Designing a minibinder against a SnoaL-like domain-containing protein from Actinomycetota

Target, which may be one domain of a longer protein: MDDRVRVVLDVIQAVQDRDAETLDRLYHDDLEFREPPSLPYGGDLEGKAVLQEQLESDPQRTWLGTWGPLQPTEAERRFDPRVVAVNGDEVVVKYWMRGVGPDGERFESEVLGLYEVRDGKFARAQMFHFDTAAMVEFLNRAR
Starting binder, 65 residues: MKKLNVDREKIIKILKKFKKYDPDLLKNSFVRFFLLLYVIEYKKKNGIKSDASDVLEKLIDEVLS

Structure prediction before any mutation:
Amino acid sequence: MDDRVRVVLDVIQAVQDRDAETLDRLYHDDLEFREPPSLPYGGDLEGKAVLQEQLESDPQRTWLGTWGPLQPTEAERRFDPRVVAVNGDEVVVKYWMRGVGPDGERFESEVLGLYEVRDGKFARAQMFHFDTAAMVEFLNRAR
Amino acid sequence: MKKLNVDREKIIKILKKFKKYDPDLLKNSFVRFFLLLYVIEYKKKNGIKSDASDVLEKLIDEVLS
């Protein structure tokens, strides 16, 4: 297995397992995320560390504040990742974003993550959704 | 993560913001997971040897008391 692929898969596993020490070891100091602009947590995240954005921003505008309440169990947190492409430092993984709203409505949608590994660390993630409109509609109902 | 600028007061401010917004979020495993990443950096900067989970619990208890 390519070492860059292993870094990406280990990060995904650490997120599922809530393994903060593994993430701390594998995150690049300059890690950045790009999310679709139509999502509550999308838009311009230039030059900021992912953790700083998640903890210091308005919770309604962060991935953490948006999905945290919607993923109460392992069933919602499971990504089921599959590597679909590798090109140099870039790795593409298909996975599932899952959630459940306060009324019990379940949601799931396919996601492609375009990830970059630099200096043996997880450095960048750009996220593409199969149906961003459906996700926005679910998030609006679940608020 | 060398871009995280953490001290005790910043962590307390974040915890108070979550408490004001929705205190049940402080019990959510996903929220606590991200808070632990912040606590790990705080521990490194201050030479704290206690488990990150124990440090976080003490700070949460302080905010909720």

What does the binder have to hold? The site on the target combines helices and loops. Its helices offer nonpolar side chains such as Val15, Leu23, Leu51, Leu55, Trp63, Leu64 and Trp67, with charged residues such as Arg18, Asp24, Glu56 and Arg77 among or near them. Its loops add Tyr27, Asp29, Asp30 and the stretch from Ser57 to Gln60.

How far can the answers below be trusted? The structures are computer models, and the binding outcomes are estimates from predicted interface scores; nothing here has been measured. Each variant is compared with the reference, meaning the best design so far, and replaces it only if it is predicted to bind better. The first reference is the starting binder, for which no reliable bound pose is predicted.

If we swap in the K17R+S29L+I40F variant, does the binder hold onto the target any differently?

Yes, it is predicted to lose hold, and the reference stays. Position 17 is in the binder's first helix, and 29 and 40 are in its third. Neither design has a dependable pose, so there are no contacts to explain the drop, and three replacements made together cannot be told apart.

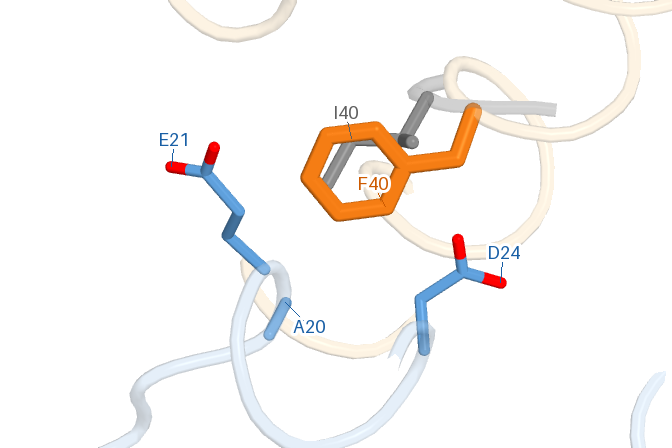
Close-up of I40F, with the old side chain in gray, the new one in orange and the target's Ala20, Glu21 and Asp24 in blue. Only one of the repeated predictions is pictured each time, with dashes for its possible hydrogen bonds; the text counts only contacts that most of the models share.

Does K17M bring about stronger binding than that of the reference?

No, binding is predicted to weaken, and the reference is kept. This replacement trades a charged side chain in the first helix for a nonpolar one. With no reliable pose before or after, the contacts cannot say why that matters.

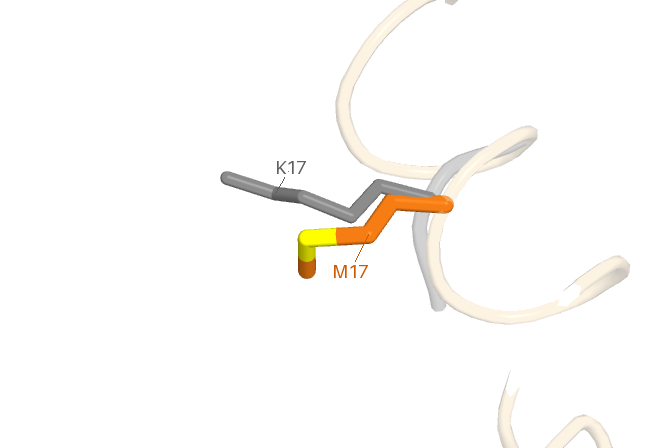
Close-up of K17M, with the old binder laid onto the new pose and no target residue near enough to be drawn.

F34R: keep or toss, binding-wise?

Toss; predicted binding worsens. Position 34 lies in the third helix, where the replacement puts a long, charged side chain in place of an aromatic one. Again neither pose is dependable, so the cause stays open.

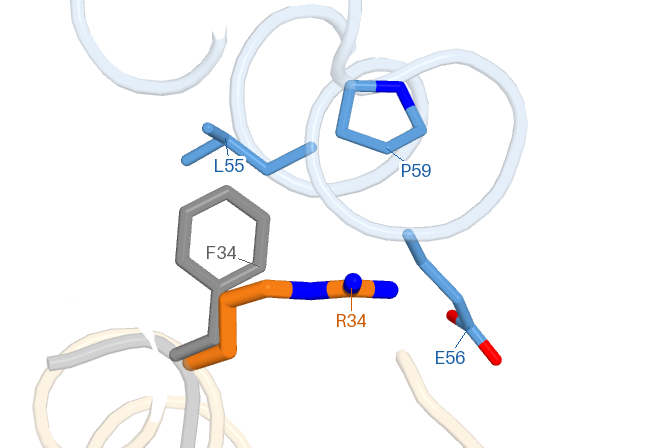
Close-up of F34R, with the old binder laid onto the new pose, beside the target's Leu55, Glu56 and Pro59.

If F18L+F33M+E41R were made, would binding to the target suffer?

No, it is predicted to improve greatly, and this variant becomes the reference. A reliable pose now appears. In the first helix, the binder's Leu18 rests against the target's Pro59. In the third, Met33 lies along Val15, Arg18, Ala20 and Leu23, while Arg41 forms a salt bridge with Asp24. Arginine's positive charge probably suits that acidic residue better than glutamate's negative one, but the three replacements share the credit.

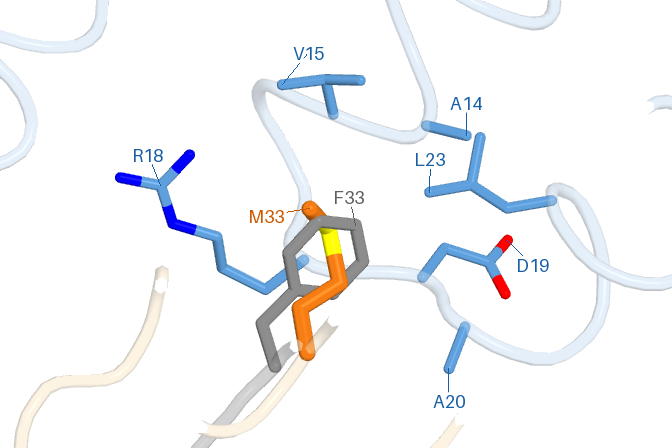
Close-up of F33M beside the target's Ala14, Val15, Arg18, Asp19, Ala20 and Leu23.

Does I14L+Y21V+L37S weaken binding?

Yes, by a wide margin in the prediction, so the reference stands. In the reference, Ile14 and Tyr21 of the first helix meet Leu55 and Glu56, and Pro59, Gln60 and Gly65, respectively; Tyr21 also hydrogen-bonds to the backbone of Gly65. Leu37, in the third helix, sits among Leu23, Asp24, Tyr27 and Leu51. The variant has no reliable pose. Small, polar serine is probably a poor fit for that largely nonpolar spot, though the loss cannot be pinned on it alone.

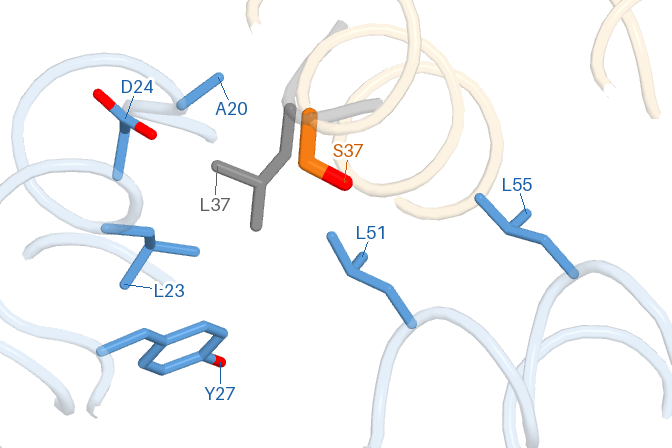
Close-up of L37S, with the variant laid onto the earlier design's pose, beside the target's Ala20, Leu23, Asp24, Tyr27, Leu51 and Leu55.

If we swap in the L25E variant, does the binder hold onto the target any differently?

Yes, it is predicted to lose much of its hold, and the reference is unchanged. Leu25, in the short second helix, presses against the target's Pro69. With glutamate there, the reliable pose disappears. A likely reason is that a charged side chain gains little from a nonpolar proline.

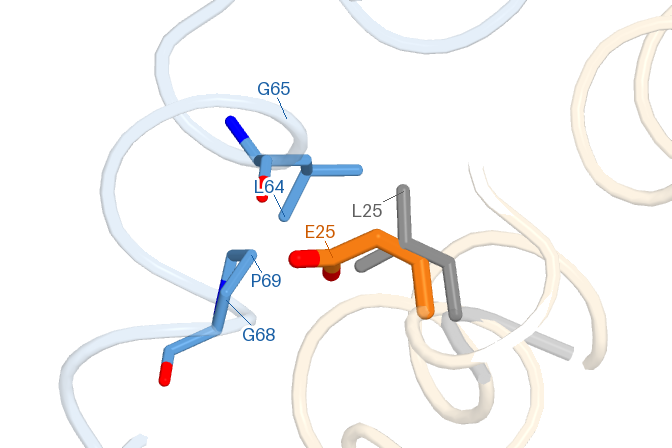
Close-up of L25E, with the variant laid onto the earlier design's pose, beside the target's Leu64, Gly65, Gly68 and Pro69.

Does K17D+L18A+I40T bring about stronger binding than that of the reference?

No, binding is predicted to weaken greatly, and the reference remains. Before the change, Lys17 hydrogen-bonds to the backbone of Glu56 and touches Pro59, which Leu18 also meets. Ile40, in the third helix, lies against Ala20, Glu21 and Asp24. All of this is lost along with the pose. Aspartate would bring negative charge close to Glu56, a plausible problem, but the three replacements are not separated.

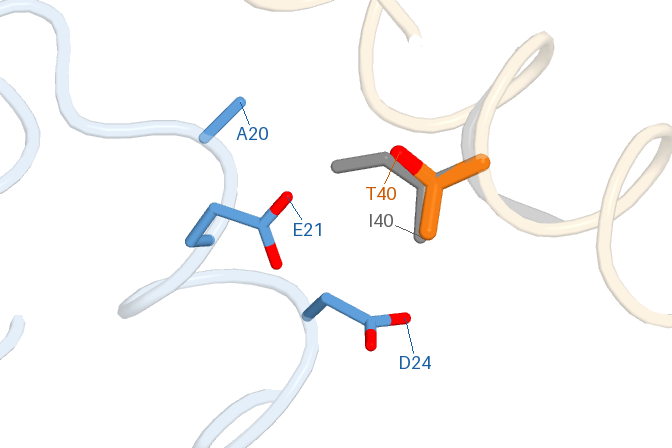
Close-up of I40T, with the variant laid onto the earlier design's pose, beside the target's Ala20, Glu21 and Asp24.

F34T: keep or toss, binding-wise?

Toss; predicted binding worsens, and the reference stays. Phe34 reaches Leu51, Gln54, Leu55 and Leu64. Thr34 keeps only the two contacts with Leu55 and Leu64, probably because it is smaller. Elsewhere, Leu18 loses Pro59 and Leu37 loses Tyr27.

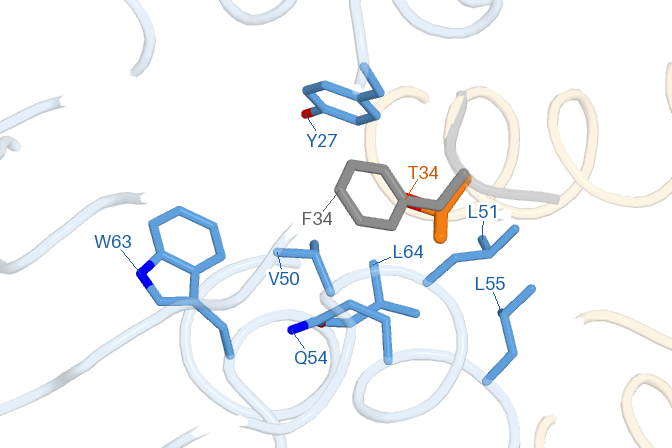
Close-up of F34T beside the target's Tyr27, Val50, Leu51, Gln54, Leu55, Trp63 and Leu64.

If S29V+L37H+I40L were made, would binding to the target suffer?

Yes, it is predicted to suffer badly, so the reference holds its place. Ser29, at the start of the third helix, hydrogen-bonds to the target's Arg18 and Arg77. Leu37 and Ile40 fill the nonpolar and acidic stretch around Ala20, Leu23, Asp24 and Leu51. The variant has no dependable pose. Valine's side chain cannot hydrogen-bond to the arginines, which may contribute, but the other two replacements may matter as much.

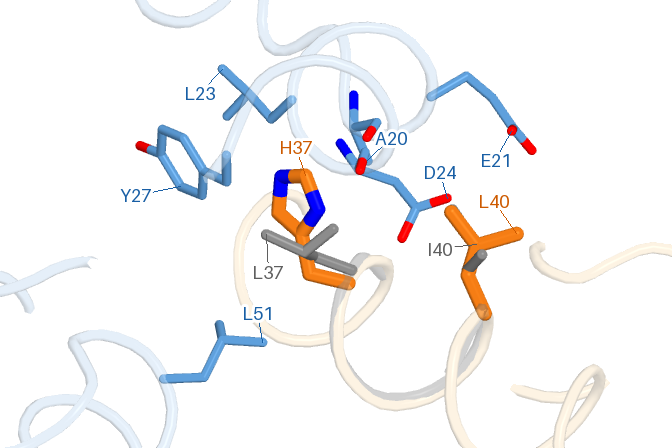
Close-up of L37H and I40L, with the variant laid onto the earlier design's pose, beside the target's Ala20, Glu21, Leu23, Asp24, Tyr27 and Leu51.

Does L25T weaken binding?

Yes, heavily, according to the prediction, and the reference is retained. The leucine's contact with Pro69 goes, and so does the reliable pose. Threonine carries no charge, so charge cannot be the whole story at this position; smaller size and added polarity are the likelier faults here.

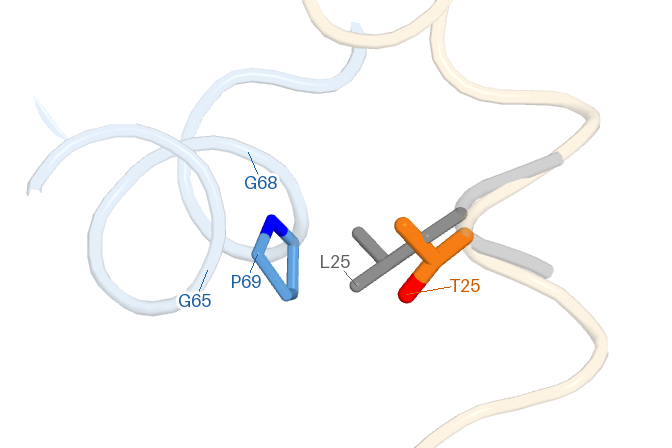
Close-up of L25T, with the variant laid onto the earlier design's pose, beside the target's Gly65, Gly68 and Pro69.

If we swap in the S29D variant, does the binder hold onto the target any differently?

Yes, it is predicted to hold on better, and this variant becomes the reference. Serine's hydrogen bonds to Arg18 and Arg77 give way to a salt bridge between the binder's Asp29 and Arg77, with Arg18 still in contact. A negative charge facing two positive side chains is the likely advantage.

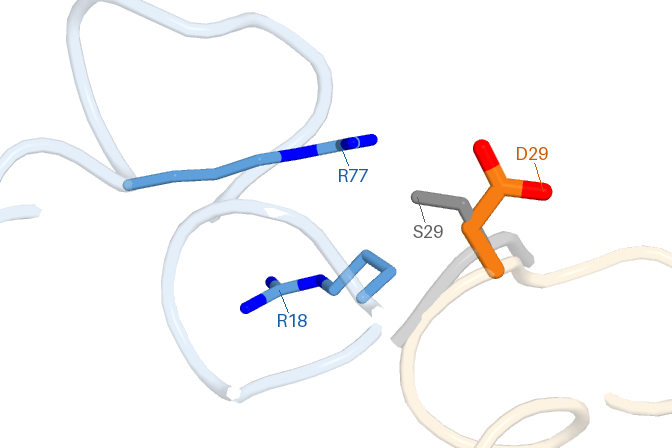
Close-up of S29D beside the target's Arg18 and Arg77.

Does K17R bring about stronger binding than that of the reference?

No, binding is predicted to weaken, so the reference stays. Arg17 keeps the hydrogen bond to the backbone of Glu56, but it now lies against Glu56 and no longer touches Pro59. Farther away, Lys2 loses its salt bridge with the target's Glu32, and Phe34 loses Tyr27. Since the charge is unchanged, arginine's different size and shape may be what fits less well.

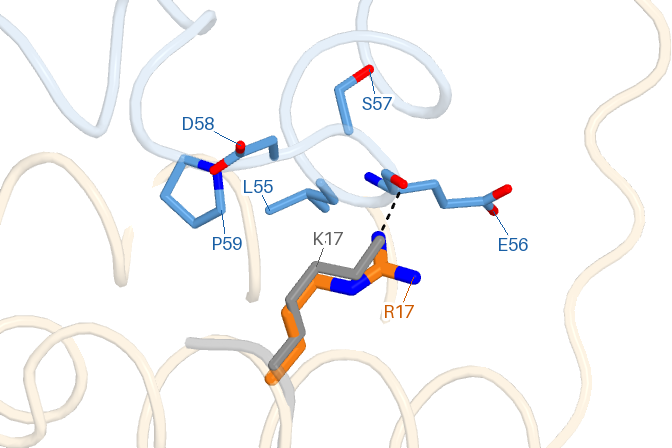
Close-up of K17R beside the target's Leu55, Glu56, Ser57, Asp58 and Pro59.

F30L: keep or toss, binding-wise?

Either; predicted binding is about the same, and the reference is not replaced. Phe30, in the third helix, touches Arg18, Trp63, Leu64, Trp67 and Gly68, and Leu30 touches the same five. Both side chains are large and nonpolar, which probably explains the tie. Small shifts elsewhere, including the loss of Phe34's contacts with Tyr27 and Trp63, do not change the overall result.

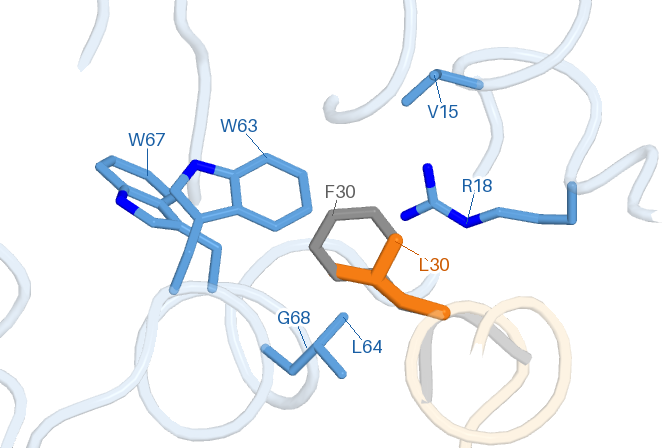
Close-up of F30L beside the target's Val15, Arg18, Trp63, Leu64, Trp67 and Gly68.

If Y21K+D24E+F30L were made, would binding to the target suffer?

Yes, the prediction is a large loss, and the reference stands. F30L alone is neutral, so suspicion shifts to the other two replacements or to the combination. Lys21 keeps Gln60 but loses Pro59, perhaps because it lacks tyrosine's nonpolar ring. The binder's own residue 24, in the second helix, has no steady target contact either way. Lys2 also loses its salt bridge with Glu32, while Asp29 gains one with Arg18.

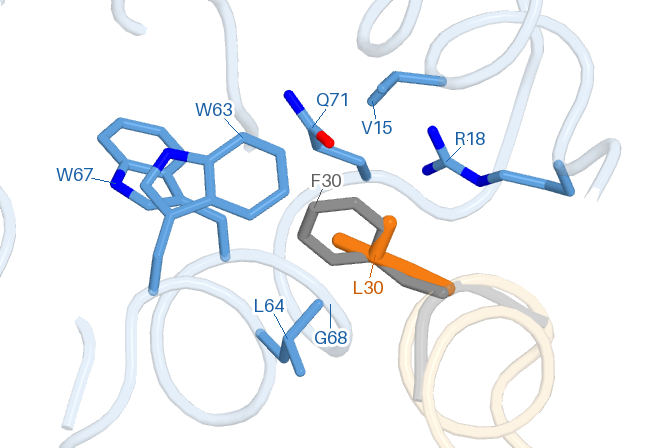
Close-up of F30L in this variant beside the target's Val15, Arg18, Trp63, Leu64, Trp67, Gly68 and Gln71.

Does K17L weaken binding?

Yes, severely in the prediction, and the reference is kept. Lys17's hydrogen bond to the backbone of Glu56 and its contact with Pro59 both vanish, as does the dependable pose. Leucine's side chain cannot form that hydrogen bond, which is a likely part of the reason.

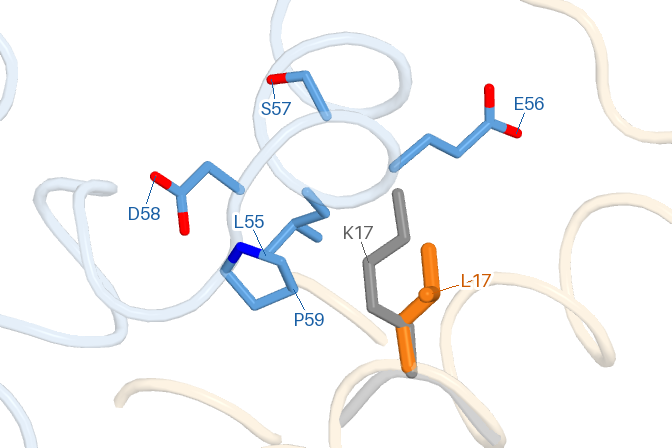
Close-up of K17L beside the target's Leu55, Glu56, Ser57, Asp58 and Pro59.

If we swap in the L37I variant, does the binder hold onto the target any differently?

Yes, it is predicted to hold on better, and it becomes the reference. Ile37 keeps Ala20, Leu23, Asp24 and Leu51 but gives up Tyr27. Nearby, Tyr38 gains a hydrogen bond to the backbone of Leu51. Yet Lys2, Leu4 and Met33 each lose a contact, so the contacts do not clearly account for the gain. They show only that this spot accepts another nonpolar side chain of the same size.

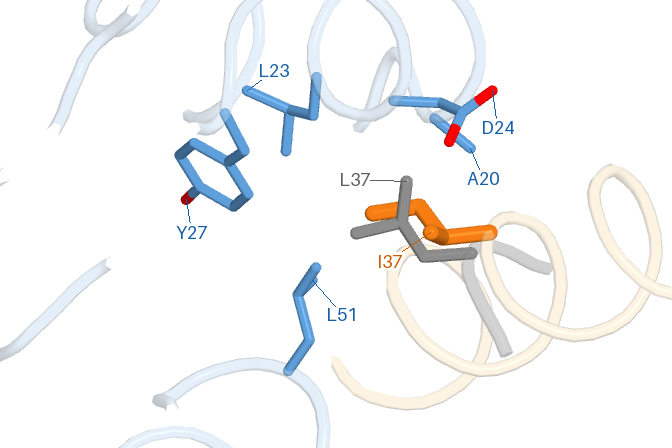
Close-up of L37I beside the target's Ala20, Leu23, Asp24, Tyr27 and Leu51.

Does L18F+F30A+Y38I bring about stronger binding than that of the reference?

No, binding is predicted to weaken greatly, and the reference stays. Phe18 still meets Pro59. Ala30, however, is left with only faint contact with Arg18, Leu64 and Gly68, losing Val15, Trp63 and Trp67. Ile38 keeps Leu51 and Leu55 but not tyrosine's hydrogen bonds to Glu56 and the backbone of Leu51. Alanine's small size and isoleucine's lack of a polar group both plausibly hurt; their shares are unknown.

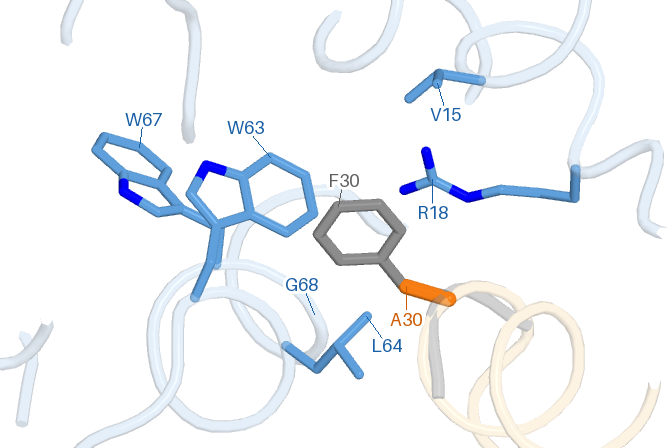
Close-up of F30A beside the target's Val15, Arg18, Trp63, Leu64, Trp67 and Gly68.

F30H: keep or toss, binding-wise?

Toss; predicted binding worsens greatly, and the reference is unchanged. His30 holds on to Arg18 and Trp63 but loses Val15, Leu64, Trp67 and Gly68. Phe34 also loses Tyr27, Val50 and Trp63. Histidine is aromatic but more polar than phenylalanine, which probably suits this nonpolar patch poorly.

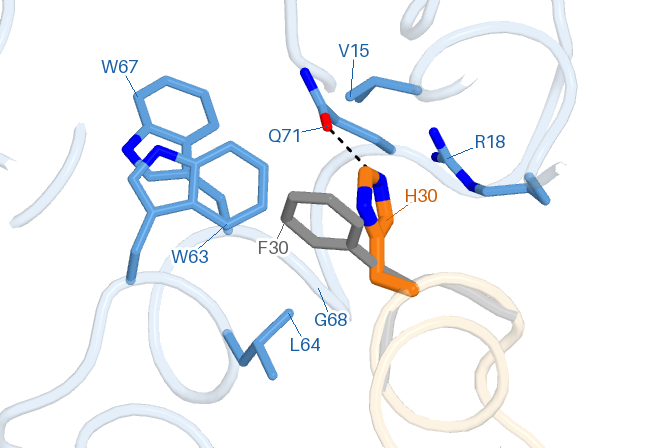
Close-up of F30H beside the target's Val15, Arg18, Trp63, Leu64, Trp67, Gly68 and Gln71.

If K3R were made, would binding to the target suffer?

Yes, it is predicted to suffer, so the reference stands. Lys3, in the loop before the first helix, only grazes the target's Asp29. Arg3 forms a salt bridge with Asp30, an apparent local gain. Meanwhile, the binder's Asp29 loses contact with Arg18, and Phe30 loses Val15. Those losses may outweigh the new bridge, but the contacts do not settle it.

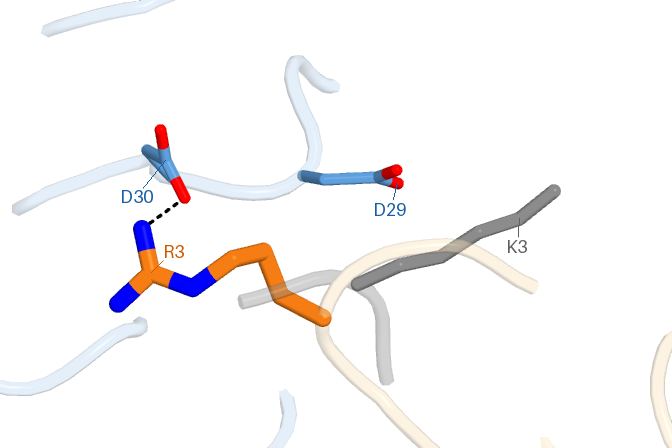
Close-up of K3R beside the target's Asp29 and Asp30.

Which design is best at the end? It is the starting binder with F18L, F33M, E41R, S29D and L37I, and it is predicted to bind far better than the start, in a pose modelled with confidence.

Final binder: MKKLNVDREKIIKILKKLKKYDPDLLKNDFVRMFLLIYVIRYKKKNGIKSDASDVLEKLIDEVLS

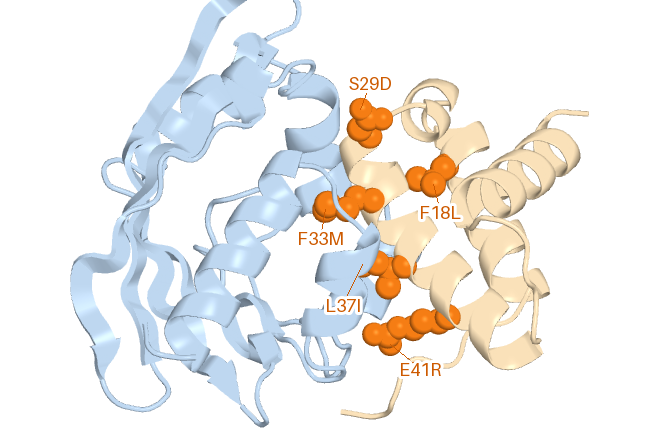
The whole final complex, with the target in pale blue, the binder in pale orange and the side chains that differ from the start as orange spheres.

What, then, does this target want from a binder? The predictions favor a third helix that carries most of the interface. Position 30 needs a large nonpolar side chain: phenylalanine and leucine do equally well, histidine does badly, and alanine appears only in a losing combination. Position 34 favors phenylalanine over threonine or arginine, although arginine was tried only before there was a reliable pose. Position 37 wants a nonpolar side chain, with isoleucine ahead of leucine; serine and histidine both appear in losing combinations.

Where does charge help? Aspartate at position 29 is favored over serine, facing the target's Arg18 and Arg77. Arginine at position 41 pairs with Asp24 and, in the final model, Asp29 as well, though it arrived with F18L and F33M, so its own share is unproven. In the first helix, lysine at position 17 is favored over arginine, leucine and methionine, so neither positive charge nor a nonpolar chain is enough by itself.

What should be avoided? At position 25, facing Pro69, the predictions disfavor both glutamate and threonine, so leucine is best left alone. Tyrosines 21 and 38 also look worth keeping, for their contacts with Pro59 and with Leu51, Leu55 and Glu56, but they were changed only alongside other residues, and that advice is more tentative. Finally, a new salt bridge at the edge, as with K3R, is no guarantee of stronger predicted binding.